# Substitutions in a nanobody against a Flavobacteriaceae phosphotransfer protein

The target is a putative two-component system histidine-containing phosphotransfer protein from Flavobacteriaceae.

Target sequence: MEQPNLDYINEIAGGDPTFVDKLLDVVKKELPEEIQLYEKNFNDSAFAKAAENVHKLKHKLGILGLSQGYELAIAYEEELRNGKSTLKKKFDSLLDSCNRFISDL

Starting nanobody, numbered sequentially rather than by an antibody scheme: QVQLVESGGGLVQAGGSLRLSCAASGFRIRFIEVAWYRQAPGKEREWVAAIDPITGITKYADSVKGRFTISRDNAKNTVYLQMNSLKPEDTAVYYCYVDGVLEYWGQGTQVTVSA

Computed backbone of the complex, before any changes:
Amino acid sequence: MEQPNLDYINEIAGGDPTFVDKLLDVVKKELPEEIQLYEKNFNDSAFAKAAENVHKLKHKLGILGLSQGYELAIAYEEELRNGKSTLKKKFDSLLDSCNRFISDL
Amino acid sequence: QVQLVESGGGLVQAGGSLRLSCAASGFRIRFIEVAWYRQAPGKEREWVAAIDPITGITKYADSVKGRFTISRDNAKNTVYLQMNSLKPEDTAVYYCYVDGVLEYWGQGTQVTVSA
Repeated sequence: MEQPNLDYINEIAGGDPTFVDKLLDVVKKELPEEIQLYEKNFNDSAFAKAAENVHKLKHKLGILGLSQGYELAIAYEEELRNGKSTLKKKFDSLLDSCNRFISDL
Repeated sequence: QVQLVESGGGLVQAGGSLRLSCAASGFRIRFIEVAWYRQAPGKEREWVAAIDPITGITKYADSVKGRFTISRDNAKNTVYLQMNSLKPEDTAVYYCYVDGVLEYWGQGTQVTVSA
């Protein structure tokens, strides 16, 4: 089972630890805000907007090294655009995993 | 400092080809989505093409499908847009855009296609 990690963020930053910290600061700020927007739009049945939220969240999953989670998010975004949500439980679990990871940093 | 620099634009006759480059500095593009957008005079900026950084899947706007090809070279830290069979309607400023965590626009390169 894959776990969140900093391998991709380290690659993006090119070995610059200050830039790693900047990327992490962005993720720590934006991830909770984007989750709240996603939950609001989903709960309001605004599924096109929820799909847009999932699209943004997908990038956070990707740079935290969750390539399987990234592919799940692609499928879930498409489900939402078609009015389906069978992947919601799995997707929400990935988000919880990411939240725990960034809290412990 | 994060920068995106587009190049390769210019004036070309209809039916011709151009290859645009988007060179990134200050970060590595390997796990970052880079997309191309364009803005014609008097029009809204529109999405043109994207390449997924993890799956490698490419996507295109219907108006350019079959004529444009997006690619990336991680070693050169550069994304390309090969534009073939150009039409006057393709005349625009072309921008690259980094999506996701960074969210940065390049300054643009002008493409002008004469009849």

Every structure and binding verdict here comes from computation, with no experimental measurement behind it.

## D52T

In the nanobody's CDR2, D52 lies against target Y70 and hydrogen-bonds to it. Replacing it with threonine is predicted to be deleterious. T52 loses that bond and only grazes target I74, while binder I54 also leaves Y70. Binder D99 gains hydrogen bonds to target H59, but these apparently cannot make up for the lost carboxylate.

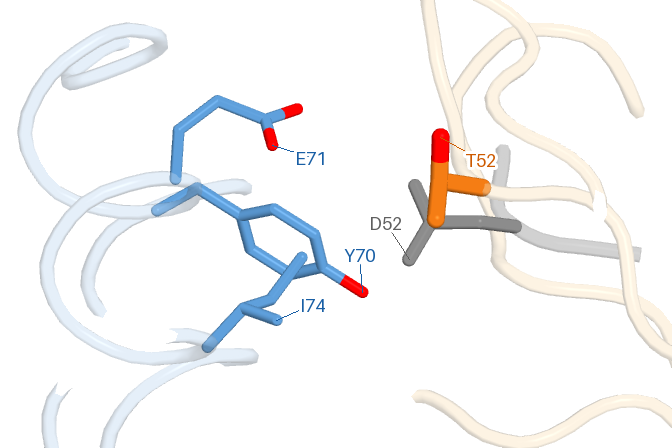
D52T beside target Y70, E71 and I74, with the old side chain in gray, the new one in orange and target residues in blue. Only one of the repeated predictions is pictured each time, with dashes for its possible hydrogen bonds; the discussion ignores those that don't recur across predictions.

## L102V

CDR3 residue L102 rests on target F19 and L23. With valine here, predicted binding is about the same. The shorter branch keeps L23 and gives up F19, which binder V2 and F27 also cover, perhaps explaining the tolerance. The starting design remains the current lead.

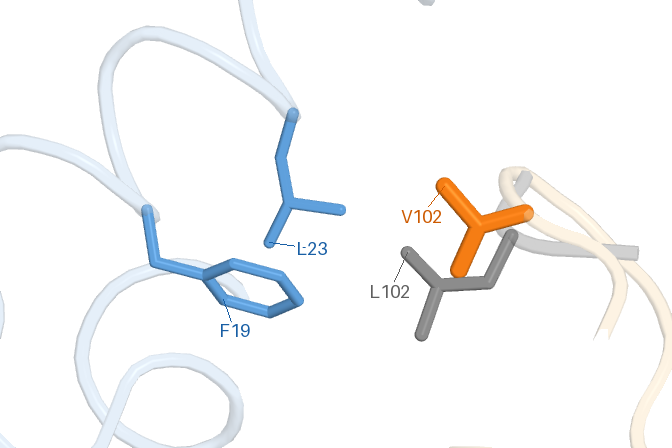
L102V next to target F19 and L23.

## G100S

G100, also in CDR3, just brushes target H59. The serine candidate is a poorer predicted binder. S100 makes fuller contact with H59, so the contacts do not explain the decline. A small polar side chain may offer too little in return for glycine's backbone freedom.

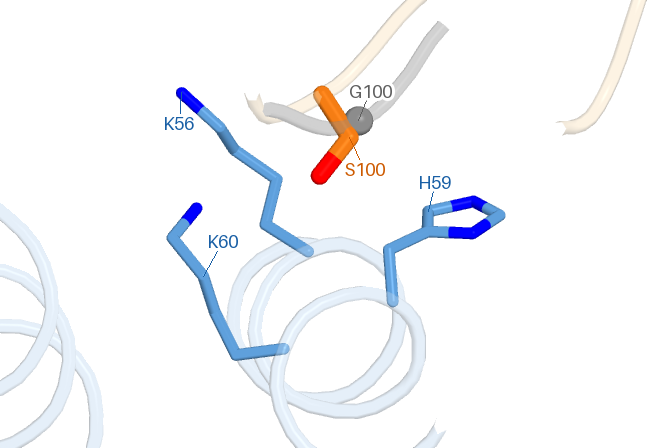
G100S with target K56, H59 and K60.

## D52F

This candidate swaps the aspartate bonded to target Y70 for phenylalanine. The change is predicted to be deleterious. The ring settles against target I74, while binder I54 and T55 lose touch with target Y70 and E71, respectively. Added hydrophobic surface seems a poor trade for the acidic group.

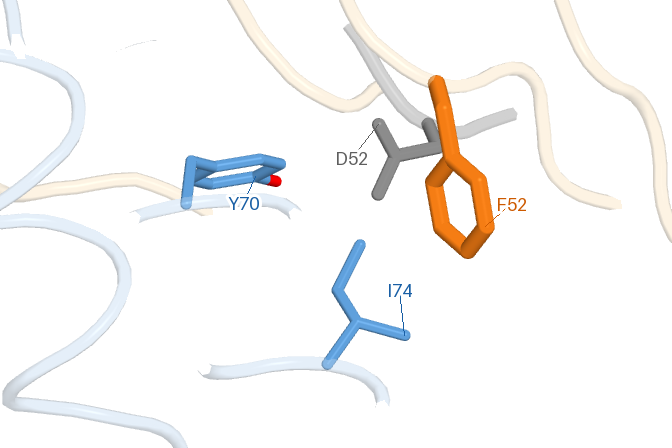
D52F near target Y70 and I74.

## I54N

I54 in CDR2 nestles against target G62, S67 and Y70. Asparagine makes for a poorer predicted binder. N54 retains only Y70, suggesting that a branched hydrophobe fills this spot better than a polar amide.

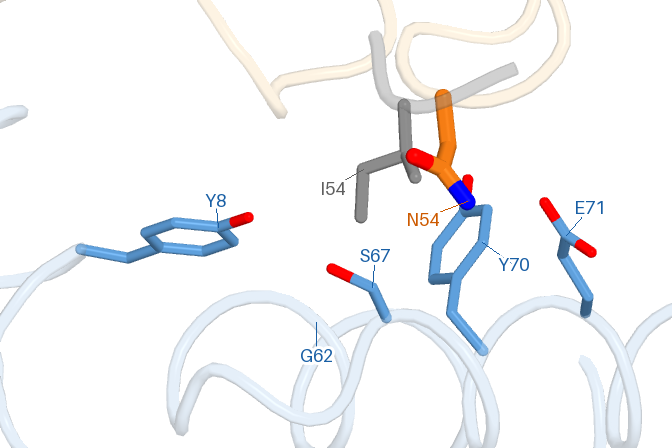
I54N among target Y8, G62, S67, Y70 and E71.

## F31G

The ring of CDR1 residue F31 covers target Y8, E11 and I12. Removing it is predicted to be deleterious. Glycine scarcely reaches Y8 and I12, and binder R28 loses its contact with E11. This patch of target helix probably needs a sizable side chain over it.

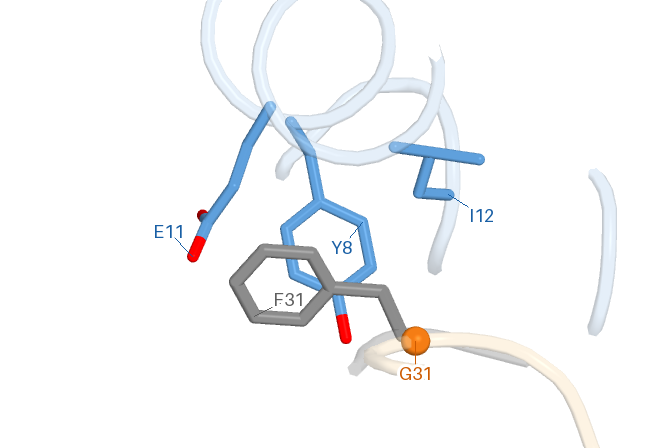
F31G facing target Y8, E11 and I12.

## V101I

V101 in CDR3 sits among target V26, K60 and I63. Lengthening it to isoleucine is predicted to be neutral. I101 keeps V26 and I63 and trades K60 for L23, apparently an even exchange on this largely hydrophobic surface. The current lead is still the starting design.

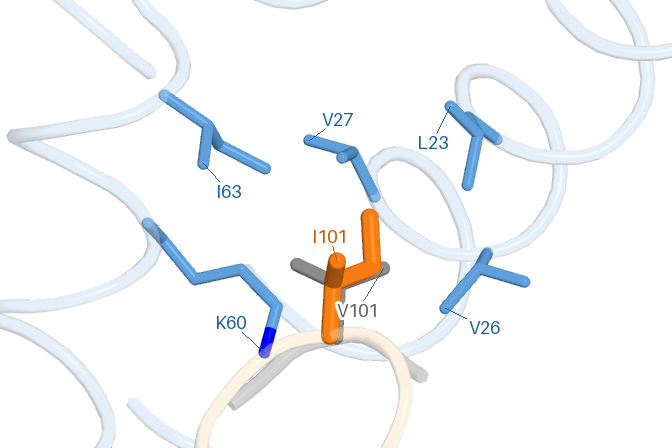
V101I amid target L23, V26, V27, K60 and I63.

## F31I + D99H

Binder F31 spans target Y8, E11 and I12, while D99 in CDR3 skims target H55 and H59. Changing both yields a poorer predicted binder. I31 reaches target I63 but drops E11, and H99 stays marginal. Binder R28 loses its packing with target I12, although D52 gains a salt bridge to target K58. Losing the aromatic ring could be the cost, but the two effects cannot be separated.

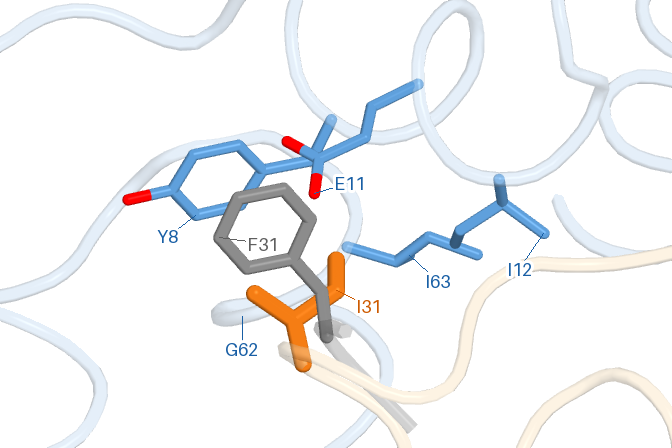
The F31I substitution with target Y8, E11, I12, G62 and I63.

## F31W + I32L

These CDR1 neighbors share target I12, with F31 also touching target Y8 and E11. Together, the substitutions are predicted to be beneficial, and the candidate becomes the current lead.

W31 preserves the old ring's contacts and hydrogen-bonds to E11, something phenylalanine's side chain cannot do. L32 stays on I12, and binder Y104 gains a hydrogen bond to target K22. The larger ring with its NH donor is a plausible contributor, though neither substitution is tested alone.

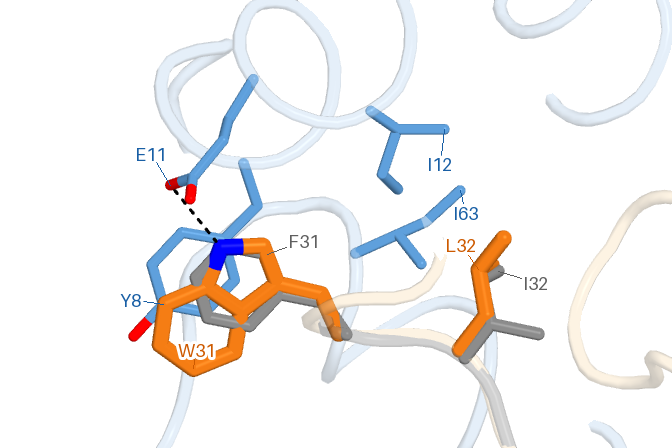
F31W + I32L alongside target Y8, E11, I12 and I63.

## D99Q

In the current lead, binder D99 makes only glancing contact with target H59. The glutamine version is a better predicted binder, so D99Q is carried forward. Q99 has no consistent target contact, and binder V101 loses target K60, leaving the gain unexplained by contacts. Removing the charge might affect the loop indirectly.

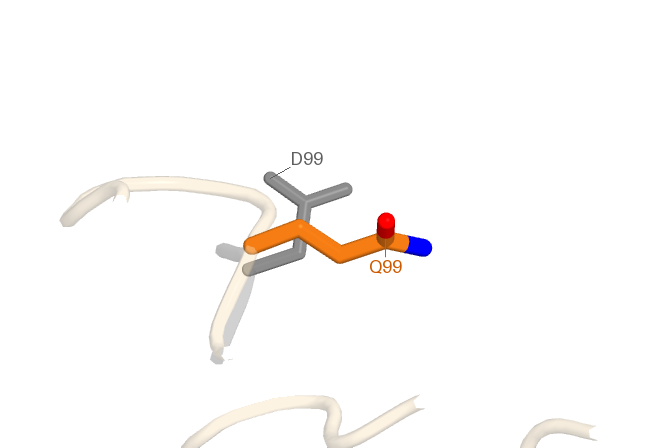
D99Q, with no target residue close enough to be drawn.

## D52E

Binder D52 still leans on target Y70 and hydrogen-bonds to it. Glutamate, one carbon longer, is predicted to be neutral. E52 keeps the hydrogen bond and forms a salt bridge with target K58, so either acid appears to suit the site. The current lead keeps D52.

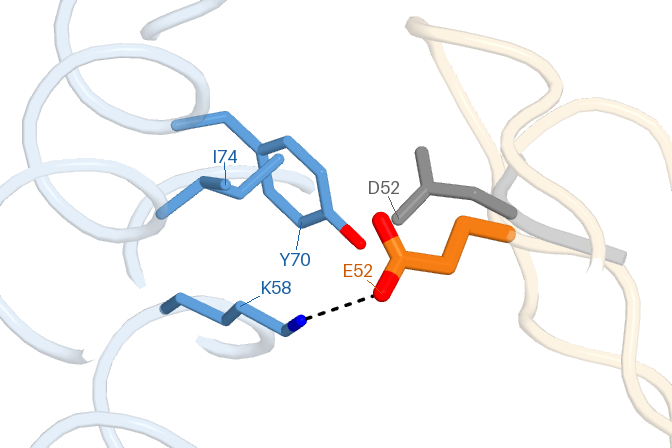
D52E with target K58, Y70 and I74.

## D52N

Asparagine preserves the shape of the aspartate at target Y70 while removing its charge. This is predicted to be strongly deleterious, even though N52 keeps both the packing and the hydrogen bond. With threonine and phenylalanine also scoring lower and glutamate tolerated, the likely requirement is negative charge, perhaps because target K58 is nearby.

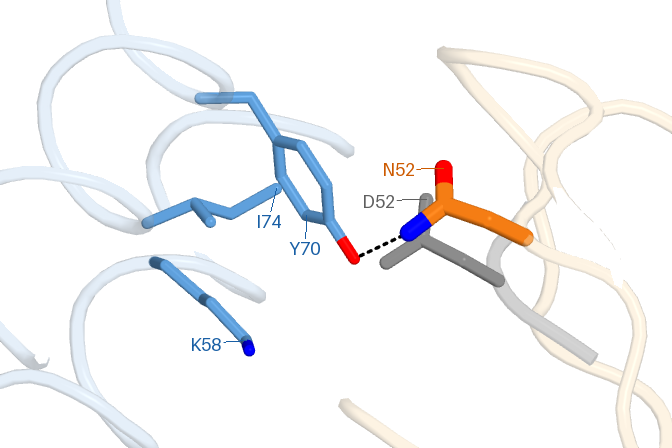
D52N beside target K58, Y70 and I74.

## G100Y

Binder G100 lies at the fringe of target H59 and K60. Installing tyrosine is predicted to be beneficial, and this candidate takes over as the current lead. Y100 lies against target H55 and H59 and hydrogen-bonds to H55. Unlike serine, it has the reach to engage both histidines, which probably repays the loss of glycine's flexibility.

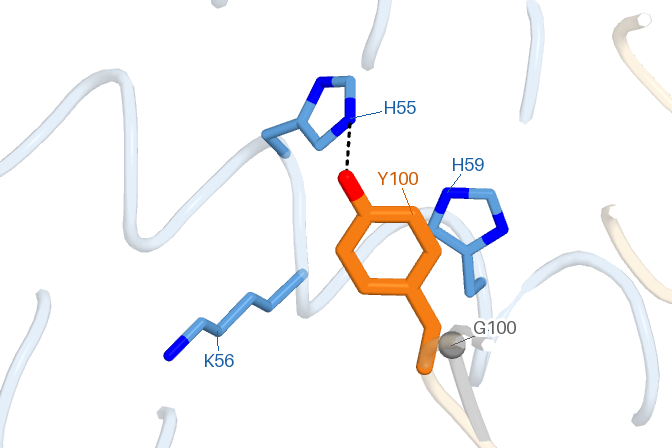
G100Y near target H55, K56 and H59.

## W31V + E33N

In the current lead's CDR1, W31 contacts target Y8 and E11, though its hydrogen bond is no longer seen, and E33 touches target H59. The double substitution gives a poorer predicted binder. V31 contacts Y8 and I12 but misses E11, while N33 stays on H59. Binder L102 also loses target F19. The smaller side chain at 31, the missing charge at 33, or both could be responsible.

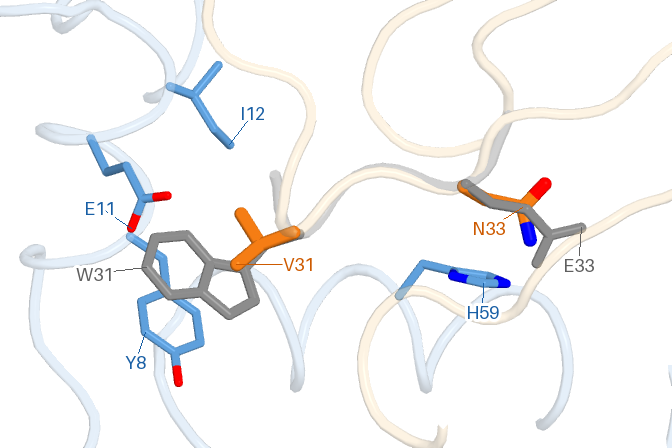
W31V + E33N with target Y8, E11, I12 and H59.

## Y100L

Binder Y100 engages target H55 and H59, with a hydrogen bond to H55. Leucine here makes a much poorer predicted binder. L100 keeps H59 but loses H55 entirely. Hydrophobic bulk alone seems insufficient, pointing to tyrosine's long, flat shape and hydroxyl group.

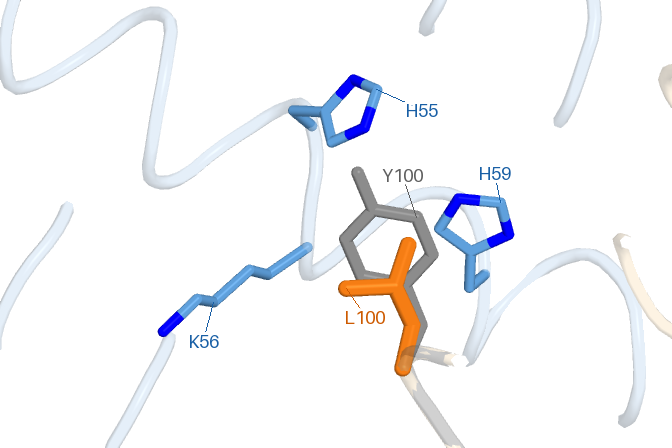
Y100L next to target H55, K56 and H59.

## W31Y + Y100Q

This candidate alters both the tryptophan on target Y8 and E11 and the tyrosine on target H55 and H59. The pair is predicted to be deleterious. Y31 covers Y8, E11 and I12 and hydrogen-bonds to E11, whereas Q100 reaches only H59. Losing H55 is the likelier cause, given the leucine result, but W31Y may contribute.

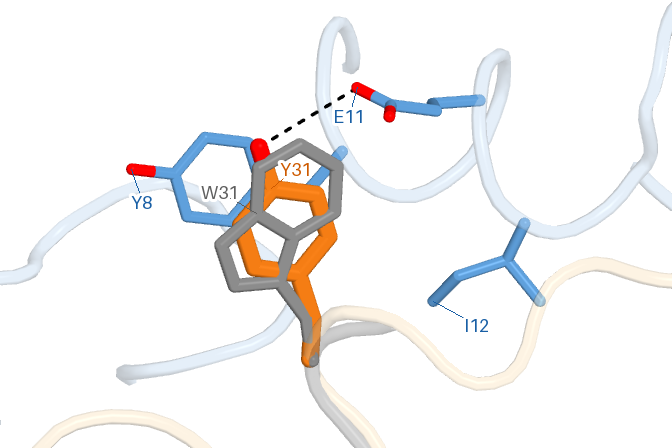
The W31Y substitution against target Y8, E11 and I12.

## W31Y + Y100G

Tyrosine again replaces the binder tryptophan on target Y8 and E11, while the tyrosine on target H55 and H59 reverts to glycine. Once more, the result is a poorer predicted binder. Y31 makes the same contacts as before, but G100 only skirts target H59 and K60, and binder E33 gains a hydrogen bond to H59. Undoing G100Y could account for the decline, so the effect of W31Y alone remains unknown.

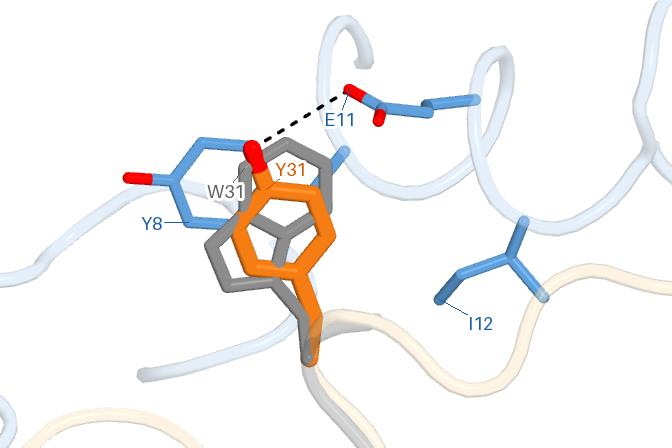
W31Y with target Y8, E11 and I12.

## L32F

Binder L32 rests on target I12. Enlarging it to phenylalanine is predicted to be strongly deleterious. F32 adds contacts with target Y8 and I63, but binder R28 loses its packing and backbone hydrogen bond with I12, and binder F27 leaves target F19. The ring probably displaces CDR1, costing more than its new contacts supply.

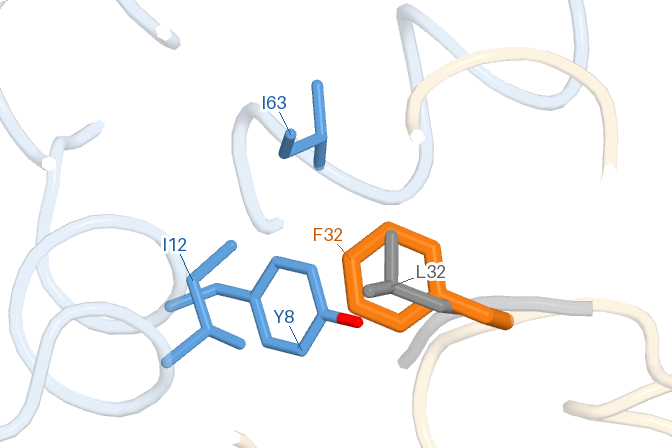
L32F among target Y8, I12 and I63.

## R28K + V101M

R28 in CDR1 contacts target E11 and I12, with a backbone-to-backbone hydrogen bond to I12, and binder V101 now touches target H59 and I63. Swapping both is predicted to be deleterious. K28 preserves the arginine's contacts, while M101 keeps I63 and exchanges H59 for target V26 and K60. These contacts offer no clear explanation, and neither substitution can be singled out.

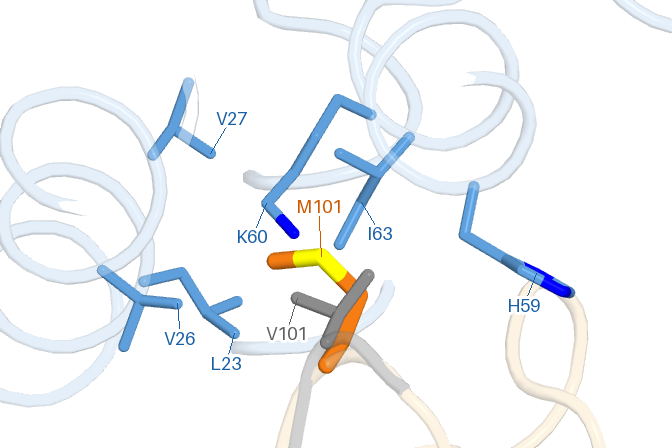
The V101M substitution amid target L23, V26, V27, H59, K60 and I63.

## What this target wants from a binder

The best design carries F31W + I32L + D99Q + G100Y. It is a far better predicted binder than the starting nanobody, and its interface is modelled with confidence.

Final sequence: QVQLVESGGGLVQAGGSLRLSCAASGFRIRWLEVAWYRQAPGKEREWVAAIDPITGITKYADSVKGRFTISRDNAKNTVYLQMNSLKPEDTAVYYCYVQYVLEYWGQGTQVTVSA

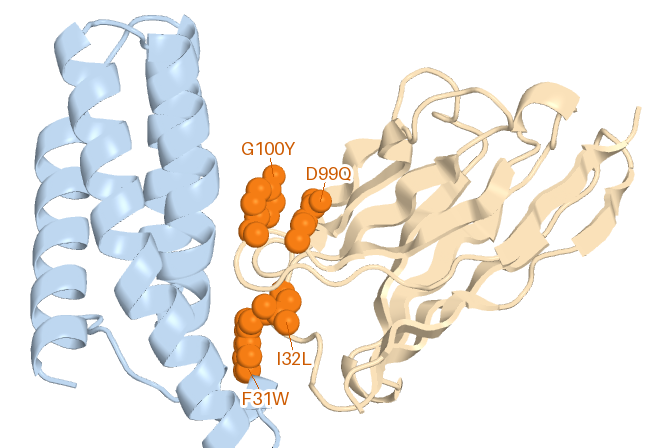
The whole final complex, with the target in pale blue, the binder in pale orange and side chains that differ from the start as orange spheres.

In CDR1, the predictions favor a large aromatic at 31 over target Y8 and E11, paired with a modest aliphatic at 32 on target I12. Tryptophan with leucine is the best pairing tried. Around them, binder R28 makes a backbone hydrogen bond to I12, R30 forms a salt bridge with E11, and F27 covers target F19.

In CDR2, they favor an acid at 52, either aspartate or glutamate, near target Y70 and K58, with hydrophobic isoleucine at 54.

In CDR3, they favor tyrosine at 100 to engage target H55 and H59, and glutamine over aspartate at 99 for reasons that remain unclear. Positions 101 and 102 tolerate conservative aliphatic swaps against the hydrophobic surface around target L23 and I63.

The changes to avoid, by these predictions, are removing the charge at 52, stripping the side chain from 31, crowding 32 with phenylalanine, putting asparagine at 54, and replacing Y100 with a residue that cannot reach target H55.